Scientist: The target is antigenic cell wall galactomannoprotein from Sordariales: MKFSTLLAPLALLIPAATADHAGEVAIEQALIAVRDSTLKLGSMFPLWNGQYEGTKKIVNQTTAVLNNIRAGTAVATAAAPLAILETLGVAQQVILLAEAVPLAMQQLMDARPKFAALELVPVILMTVELQKCATRDMSAAITAKVPANLRDVANTLVLPINKALDRAIAAYQP

The starting nanobody, numbered sequentially along its chain, is: QVQLVESGGGLVQAEGSLRLSCLVSGDVSDIIFMGWYRQAPGKQREFVARIYFGDITYYADSVRGRFTISKDNSKKTLYLQMGSLQPEDTAVYYCRLRSGGDYWGQGTQVTVSS

Structure prediction before any mutation:
Amino acid sequence: MKFSTLLAPLALLIPAATADHAGEVAIEQALIAVRDSTLKLGSMFPLWNGQYEGTKKIVNQTTAVLNNIRAGTAVATAAAPLAILETLGVAQQVILLAEAVPLAMQQLMDARPKFAALELVPVILMTVELQKCATRDMSAAITAKVPANLRDVANTLVLPINKALDRAIAAYQP
Amino acid sequence: QVQLVESGGGLVQAEGSLRLSCLVSGDVSDIIFMGWYRQAPGKQREFVARIYFGDITYYADSVRGRFTISKDNSKKTLYLQMGSLQPEDTAVYYCRLRSGGDYWGQGTQVTVSS
């Protein structure tokens, strides 16, 4: 096995280098999962006819979004500190999420009359408040892994997400 | 068949307390909320309190801080603890269960004397 003898030192370096990117990849995949599940949830609101039967699908998808956010917090907490180039990859996914959340929250706000007719406004308000708390935890966990000189930029990138959640919370006051 | 039976109503003096109970009979799955509603003479039925799945509670402004909704799943019973009762709380109180169906009890009279 003459091939393996010369590559043994490189094989040790290759696994270590691959392990160094695992945190970035896991965070990016978590952000993609949150974005995709958020867009799916948002699309359900205009298609829903406002009947109780349709609320199970909405609850299930809302739970999926929350679970994806919480999984992202766990992944980010476990990740090694991000290099600058890894931070740029994560920032791209945050930007895409910051475009998706306002769209989904507008669709939720447009659906308020349907939820009000079913007397569900208080539970929707509580649900969005839970999502805001989970989003804050995930943002903090990711930002803690960002290089210190990029943290102000990272905090700026999440502002559209927080503003959209706050608008939905304000709209769902009883 | 789902049936709701209220009890615990009666006559009480102002500032007094009562506890209403609502016994659920029959098989019910996927309960979205249970709640209490009331109807005073000559008025429309109004919301009092709801308890949603996940034990999220919500109250009408007129009763917040004075009334407490709760449930006991083992006894299949919804409760309304009413404190600091006033004459304007006089009404027939109805239990409601919302799932795939919408179920109402027969009501129990609460009368608060001044």

Colleague: All the structures and outcomes here are model-based predictions, untested by experiment.

Scientist: Should I expect tyrosine in place of the binder's Phe33 to leave binding intact, or change it?

Colleague: Expect a change for the worse. Phe33, in CDR1, rests against the target's Glu119. Tyrosine adds only a hydroxyl, yet no reliable binding pose emerges, so that spot may lack room for it.

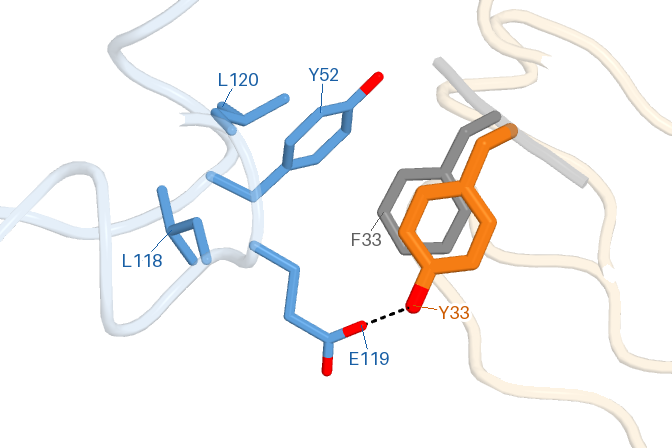
Tyrosine in place of Phe33 near target Tyr52, Leu118, Glu119 and Leu120, with the old side chain gray, the new one orange and target residues blue. Throughout, dashed lines are the polar contacts of just the one model drawn; only those that persist from model to model count as bonds in the text.

Scientist: Does isoleucine in place of Arg50 reduce the binder's affinity?

Colleague: Yes, predicted affinity decreases. This CDR2 arginine lies against the target's Glu119 and forms a salt bridge with it. Isoleucine leaves the pose uncertain, perhaps because a nonpolar, branched side chain is a poor neighbour for that carboxylate.

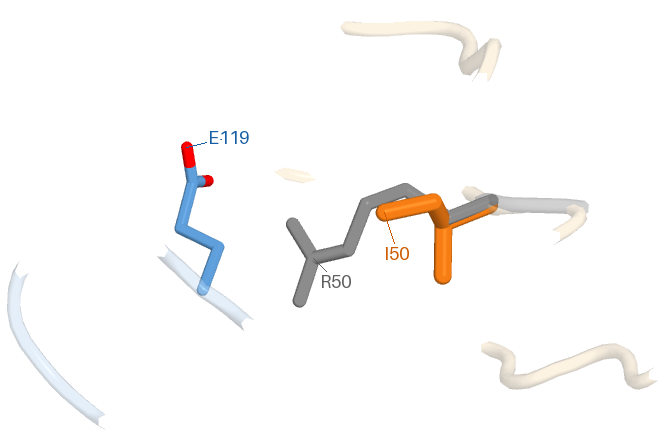
Isoleucine in place of Arg50, overlaid on the parent's pose beside target Glu119.

Scientist: How would histidine in place of the binder's Tyr52 change engagement?

Colleague: It weakens predicted engagement. This CDR2 tyrosine hydrogen-bonds to the backbone of target Glu119 and nestles against Leu120, Pro122 and Val123. With histidine there is no convincing pose; its smaller, more polar ring may cover that hydrophobic patch poorly.

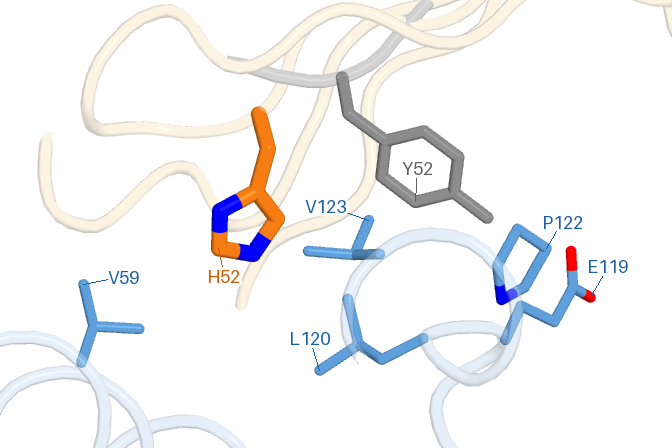
Histidine in place of binder Tyr52, with target Glu119, Leu120, Pro122 and Val123.

Scientist: How would binding shift if the binder took on isoleucine in place of Tyr58?

Colleague: It is predicted to weaken. Tyr58, in CDR2, leans on the target's Pro122 and Pro174, and aromatic rings often pair well with proline. The isoleucine design cannot be placed reliably, so its contacts are unknown.

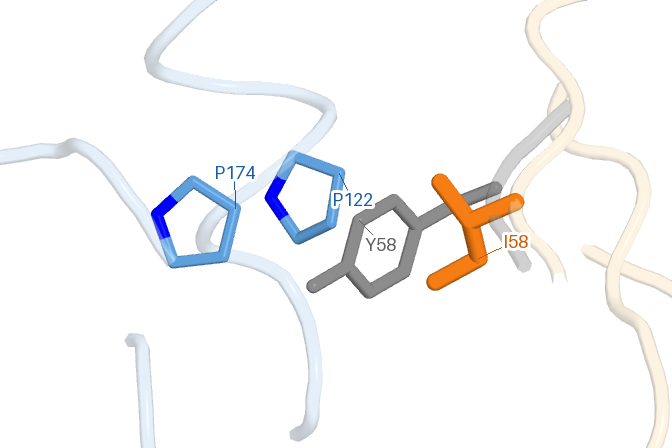
Isoleucine in place of Tyr58, with target Pro122 and Pro174.

Scientist: Should I expect alanine in place of the binder's Ser99 to change binding?

Colleague: Expect it to stay about the same. Either residue at this CDR3 position only grazes the target's Tyr52, suggesting the hydroxyl contributes little. The starting design remains the parent sequence.

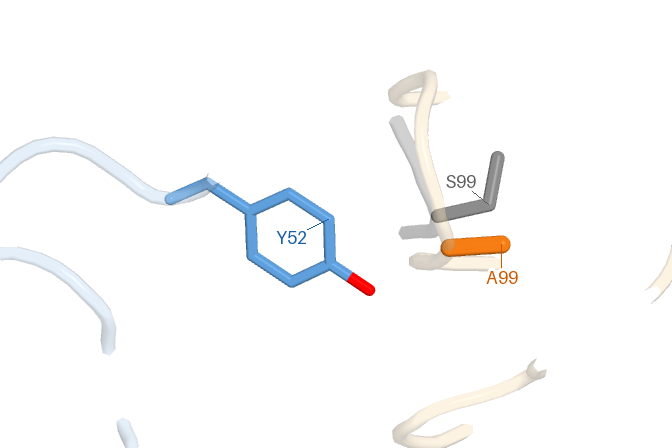
Alanine in place of Ser99, beside target Tyr52.

Scientist: Does tyrosine in place of Phe53 reduce the binder's affinity?

Colleague: No, predicted affinity seems steady. This CDR2 ring keeps its contact with target Val123 and now reaches Met126 too. The extra contact brings no clear benefit, and the swap is not kept.

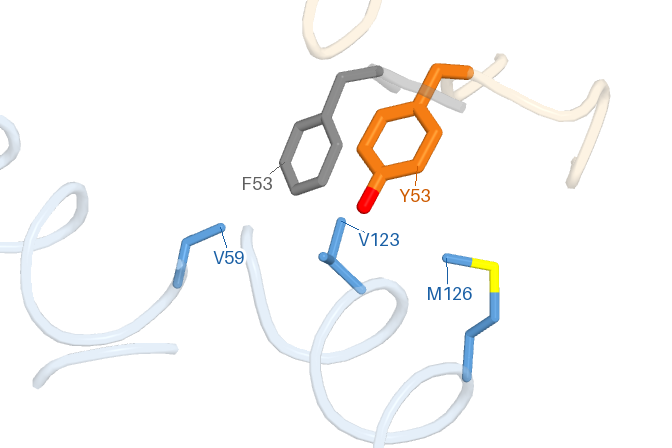
Tyrosine in place of Phe53, with target Val59, Val123 and Met126.

Scientist: How would aspartate in place of Ile32, together with leucine in place of Phe33, change the binder's engagement?

Colleague: It greatly weakens modelled engagement. In the parent sequence, these CDR1 residues touch the target's Tyr52 and Glu119, respectively; afterwards, no dependable pose remains. Burying a charge or losing a ring could each be costly, but this design cannot separate them.

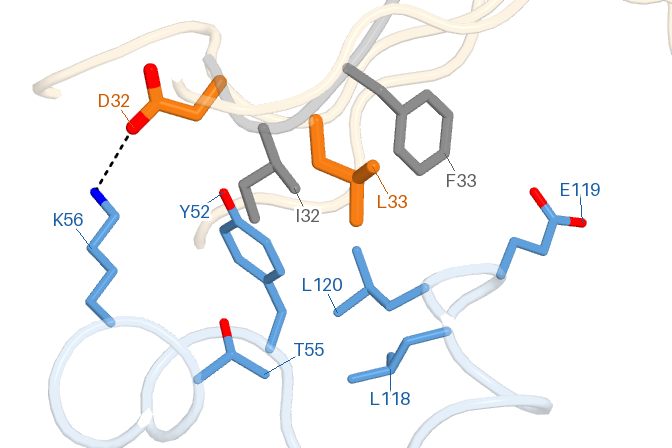
Aspartate in place of Ile32 and leucine in place of Phe33, near target Tyr52, Thr55, Glu119 and Leu120.

Scientist: How would binding shift if the binder took on isoleucine in place of Phe53 and valine in place of Tyr58?

Colleague: Predicted binding hardly shifts, and neither swap is kept. The rings' packing against target Val123, Pro122 and Pro174 gives way to glancing contacts, Ile53 with Met126 and Val58 with Pro122. The target's Tyr52 also trades a hydrogen bond with binder Arg98 for one with the backbone of binder Ser99. The contacts don't explain why so much lost packing is tolerated.

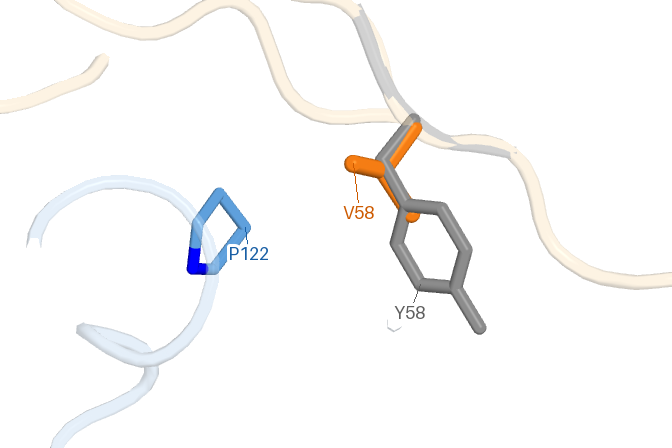
Valine in place of Tyr58 near target Pro122, with the old binder overlaid on the new pose.

Scientist: Should I expect tryptophan in place of the binder's Phe53 to leave binding intact, or change it?

Colleague: Expect a change for the better. Where phenylalanine meets target Val123, tryptophan spans Val59, Leu120 and Val123, and the binder's Ile56 now touches Val123 as well. The larger ring plausibly fills hydrophobic space between these helical residues. This becomes the parent sequence.

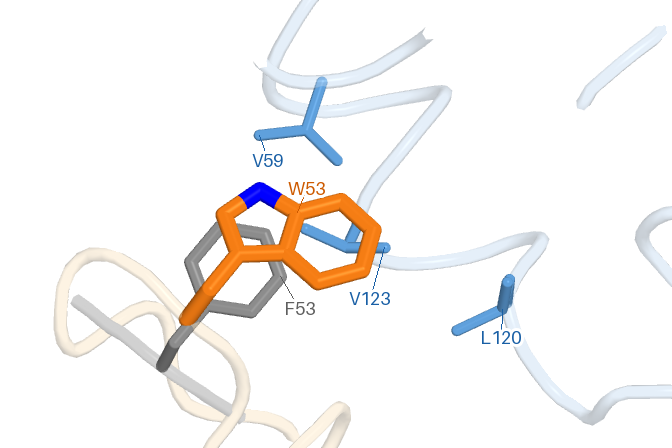
Tryptophan in place of Phe53, with target Val59, Leu120 and Val123.

Scientist: Does lysine in place of Tyr58 reduce the binder's affinity?

Colleague: Yes, predicted affinity falls sharply. The ring against target Pro122 and Pro174 is gone, and the binder finds no trustworthy pose. A flexible, charged side chain probably suits those nonpolar proline rings poorly.

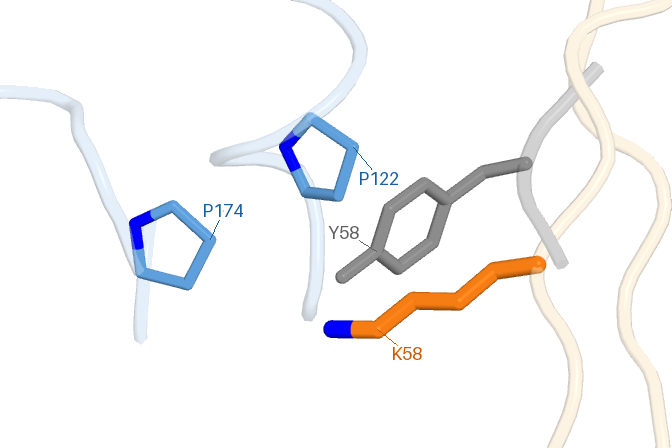
Lysine in place of Tyr58, with target Pro122 and Pro174.

Scientist: How would tryptophan in place of the binder's Tyr52 change engagement?

Colleague: It severely weakens computed engagement. Tyrosine fits against target Leu120, Pro122, Val123 and the Glu119 backbone, whereas tryptophan leaves the complex unresolved. Since histidine also fares worse, this site seems particular about ring size and shape.

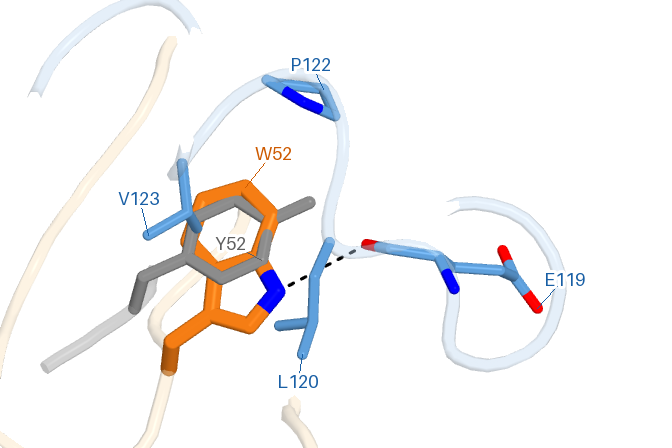
Tryptophan in place of binder Tyr52, with target Glu119, Leu120, Pro122 and Val123.

Scientist: How would binding shift if the binder took on alanine in place of Tyr58?

Colleague: It would likely weaken, by the predictions. Alanine still touches target Pro122 but loses Pro174. A lone methyl group may offer too little surface here.

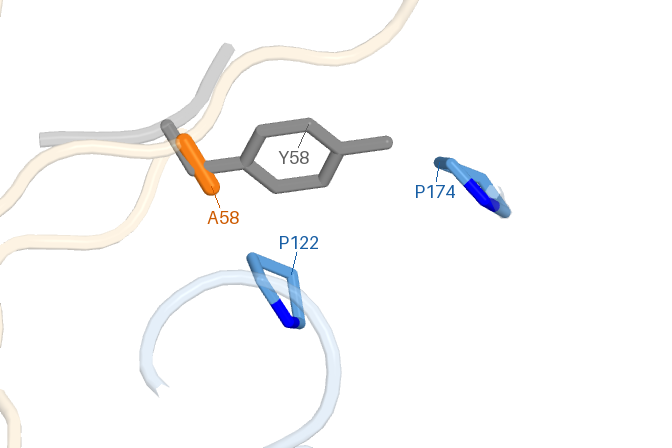
Alanine in place of Tyr58, with target Pro122 and Pro174.

Scientist: Should I expect leucine in place of the binder's Ile32, plus asparagine in place of Arg50, to change binding?

Colleague: Yes, the predicted change is for the better. Leu32 keeps the contact with target Tyr52 and adds Thr55 and Leu120. Asn50 gives up the salt bridge to target Glu119 and has no lasting contact across the interface. Elsewhere, the binder's Ser29 gains a backbone hydrogen bond to target Tyr52, its Tyr58 reaches target Met126, and its own Tyr52 loses the hydrogen bond to Glu119.

Broader packing may outweigh the lost polar contacts, though neither swap can be credited alone. Arg50's salt bridge is evidently dispensable in this setting. Both swaps enter the parent sequence.

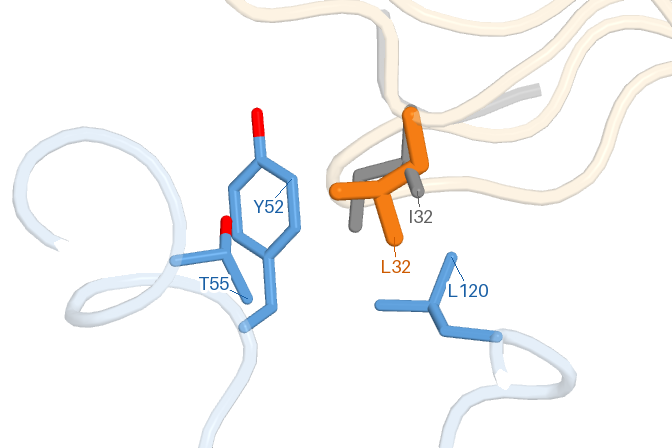
Leucine in place of Ile32, with target Tyr52, Thr55 and Leu120.

Scientist: Does asparagine in place of Ser99 reduce the binder's affinity?

Colleague: No, modelled affinity seems steady. Ser99 by now rests against the target's Tyr52, and asparagine does likewise. Binder Asp30 also gains contact with that ring, without evident benefit. The parent sequence keeps serine.

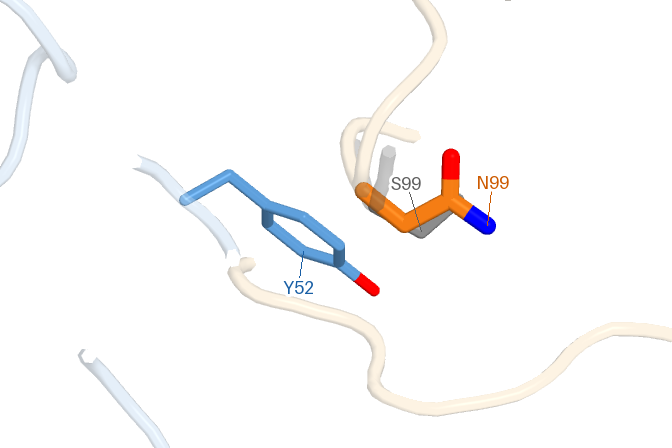
Asparagine in place of Ser99, beside target Tyr52.

Scientist: How would leucine in place of Ile56 change the binder's engagement?

Colleague: It strengthens predicted engagement. Both residues at this CDR2 position meet target Val123, Met126 and Leu130. The new packing is elsewhere: binder Asp30 against target Lys56, and binder Tyr52 against Met126. Leucine branches farther from the backbone, which may let the interface settle more snugly. The swap joins the parent sequence.

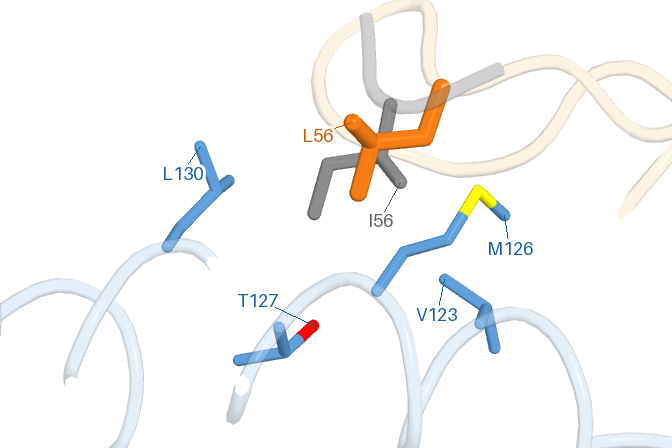
Leucine in place of Ile56, with target Val123, Met126, Thr127 and Leu130.

Scientist: How would binding shift if the binder took on aspartate in place of Leu56?

Colleague: It is expected to weaken, so leucine stays. Aspartate retains target Met126 but loses Val123 and Leu130, and the salt bridge from binder Arg98 to target Glu119 disappears. A short, charged side chain is probably a poor match for this oily helix face.

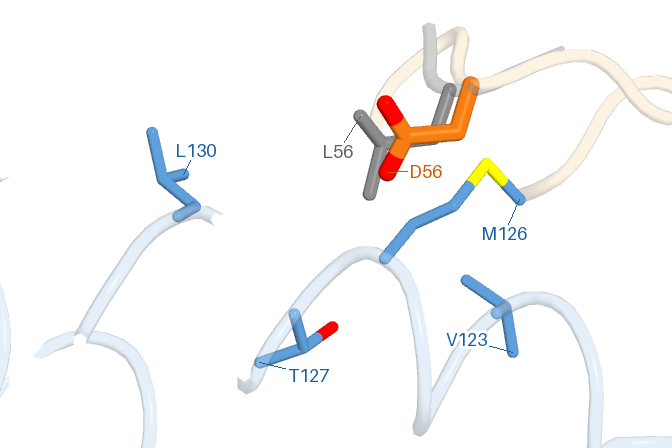
Aspartate in place of Leu56, with target Val123, Met126, Thr127 and Leu130.

Scientist: Which design comes out best overall?

Colleague: The one carrying Leu32, Asn50, Trp53 and Leu56, which has a confidently modelled interface and is predicted to bind far better than the start: QVQLVESGGGLVQAEGSLRLSCLVSGDVSDILFMGWYRQAPGKQREFVANIYWGDLTYYADSVRGRFTISKDNSKKTLYLQMGSLQPEDTAVYYCRLRSGGDYWGQGTQVTVSS

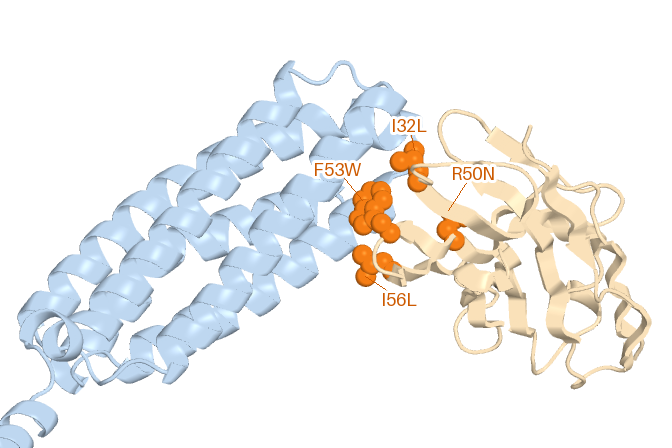
The whole final complex, with the target pale blue, the binder pale orange and side chains that differ from the start as orange spheres.

Scientist: So what does this target want from a binder?

Colleague: The predictions favor well-fitted hydrophobic cover for its helical surface, especially Leu120, Val123 and Met126. The binder supplies that with leucines at 32 and 56, tyrosine at 52 and a large tryptophan ring at 53, supported by Phe33 and by Tyr58 against target Pro122. Charge pairs complete the interface: binder Arg96 and Arg98 with target Glu119, and binder Asp30 with target Lys56, though no swap tests those directly. The target's Tyr52 takes backbone hydrogen bonds from binder Ser29 and Asp30.

Binder position 99 tolerates alanine or asparagine, and 50 can be asparagine, at least alongside Leu32. The predictions argue against aspartate at 56, lysine at 58, tyrosine at 33, isoleucine at 50, and histidine or tryptophan at 52. They also favor keeping the ring at 58, since its loss is tolerated only when valine comes paired with isoleucine at 53.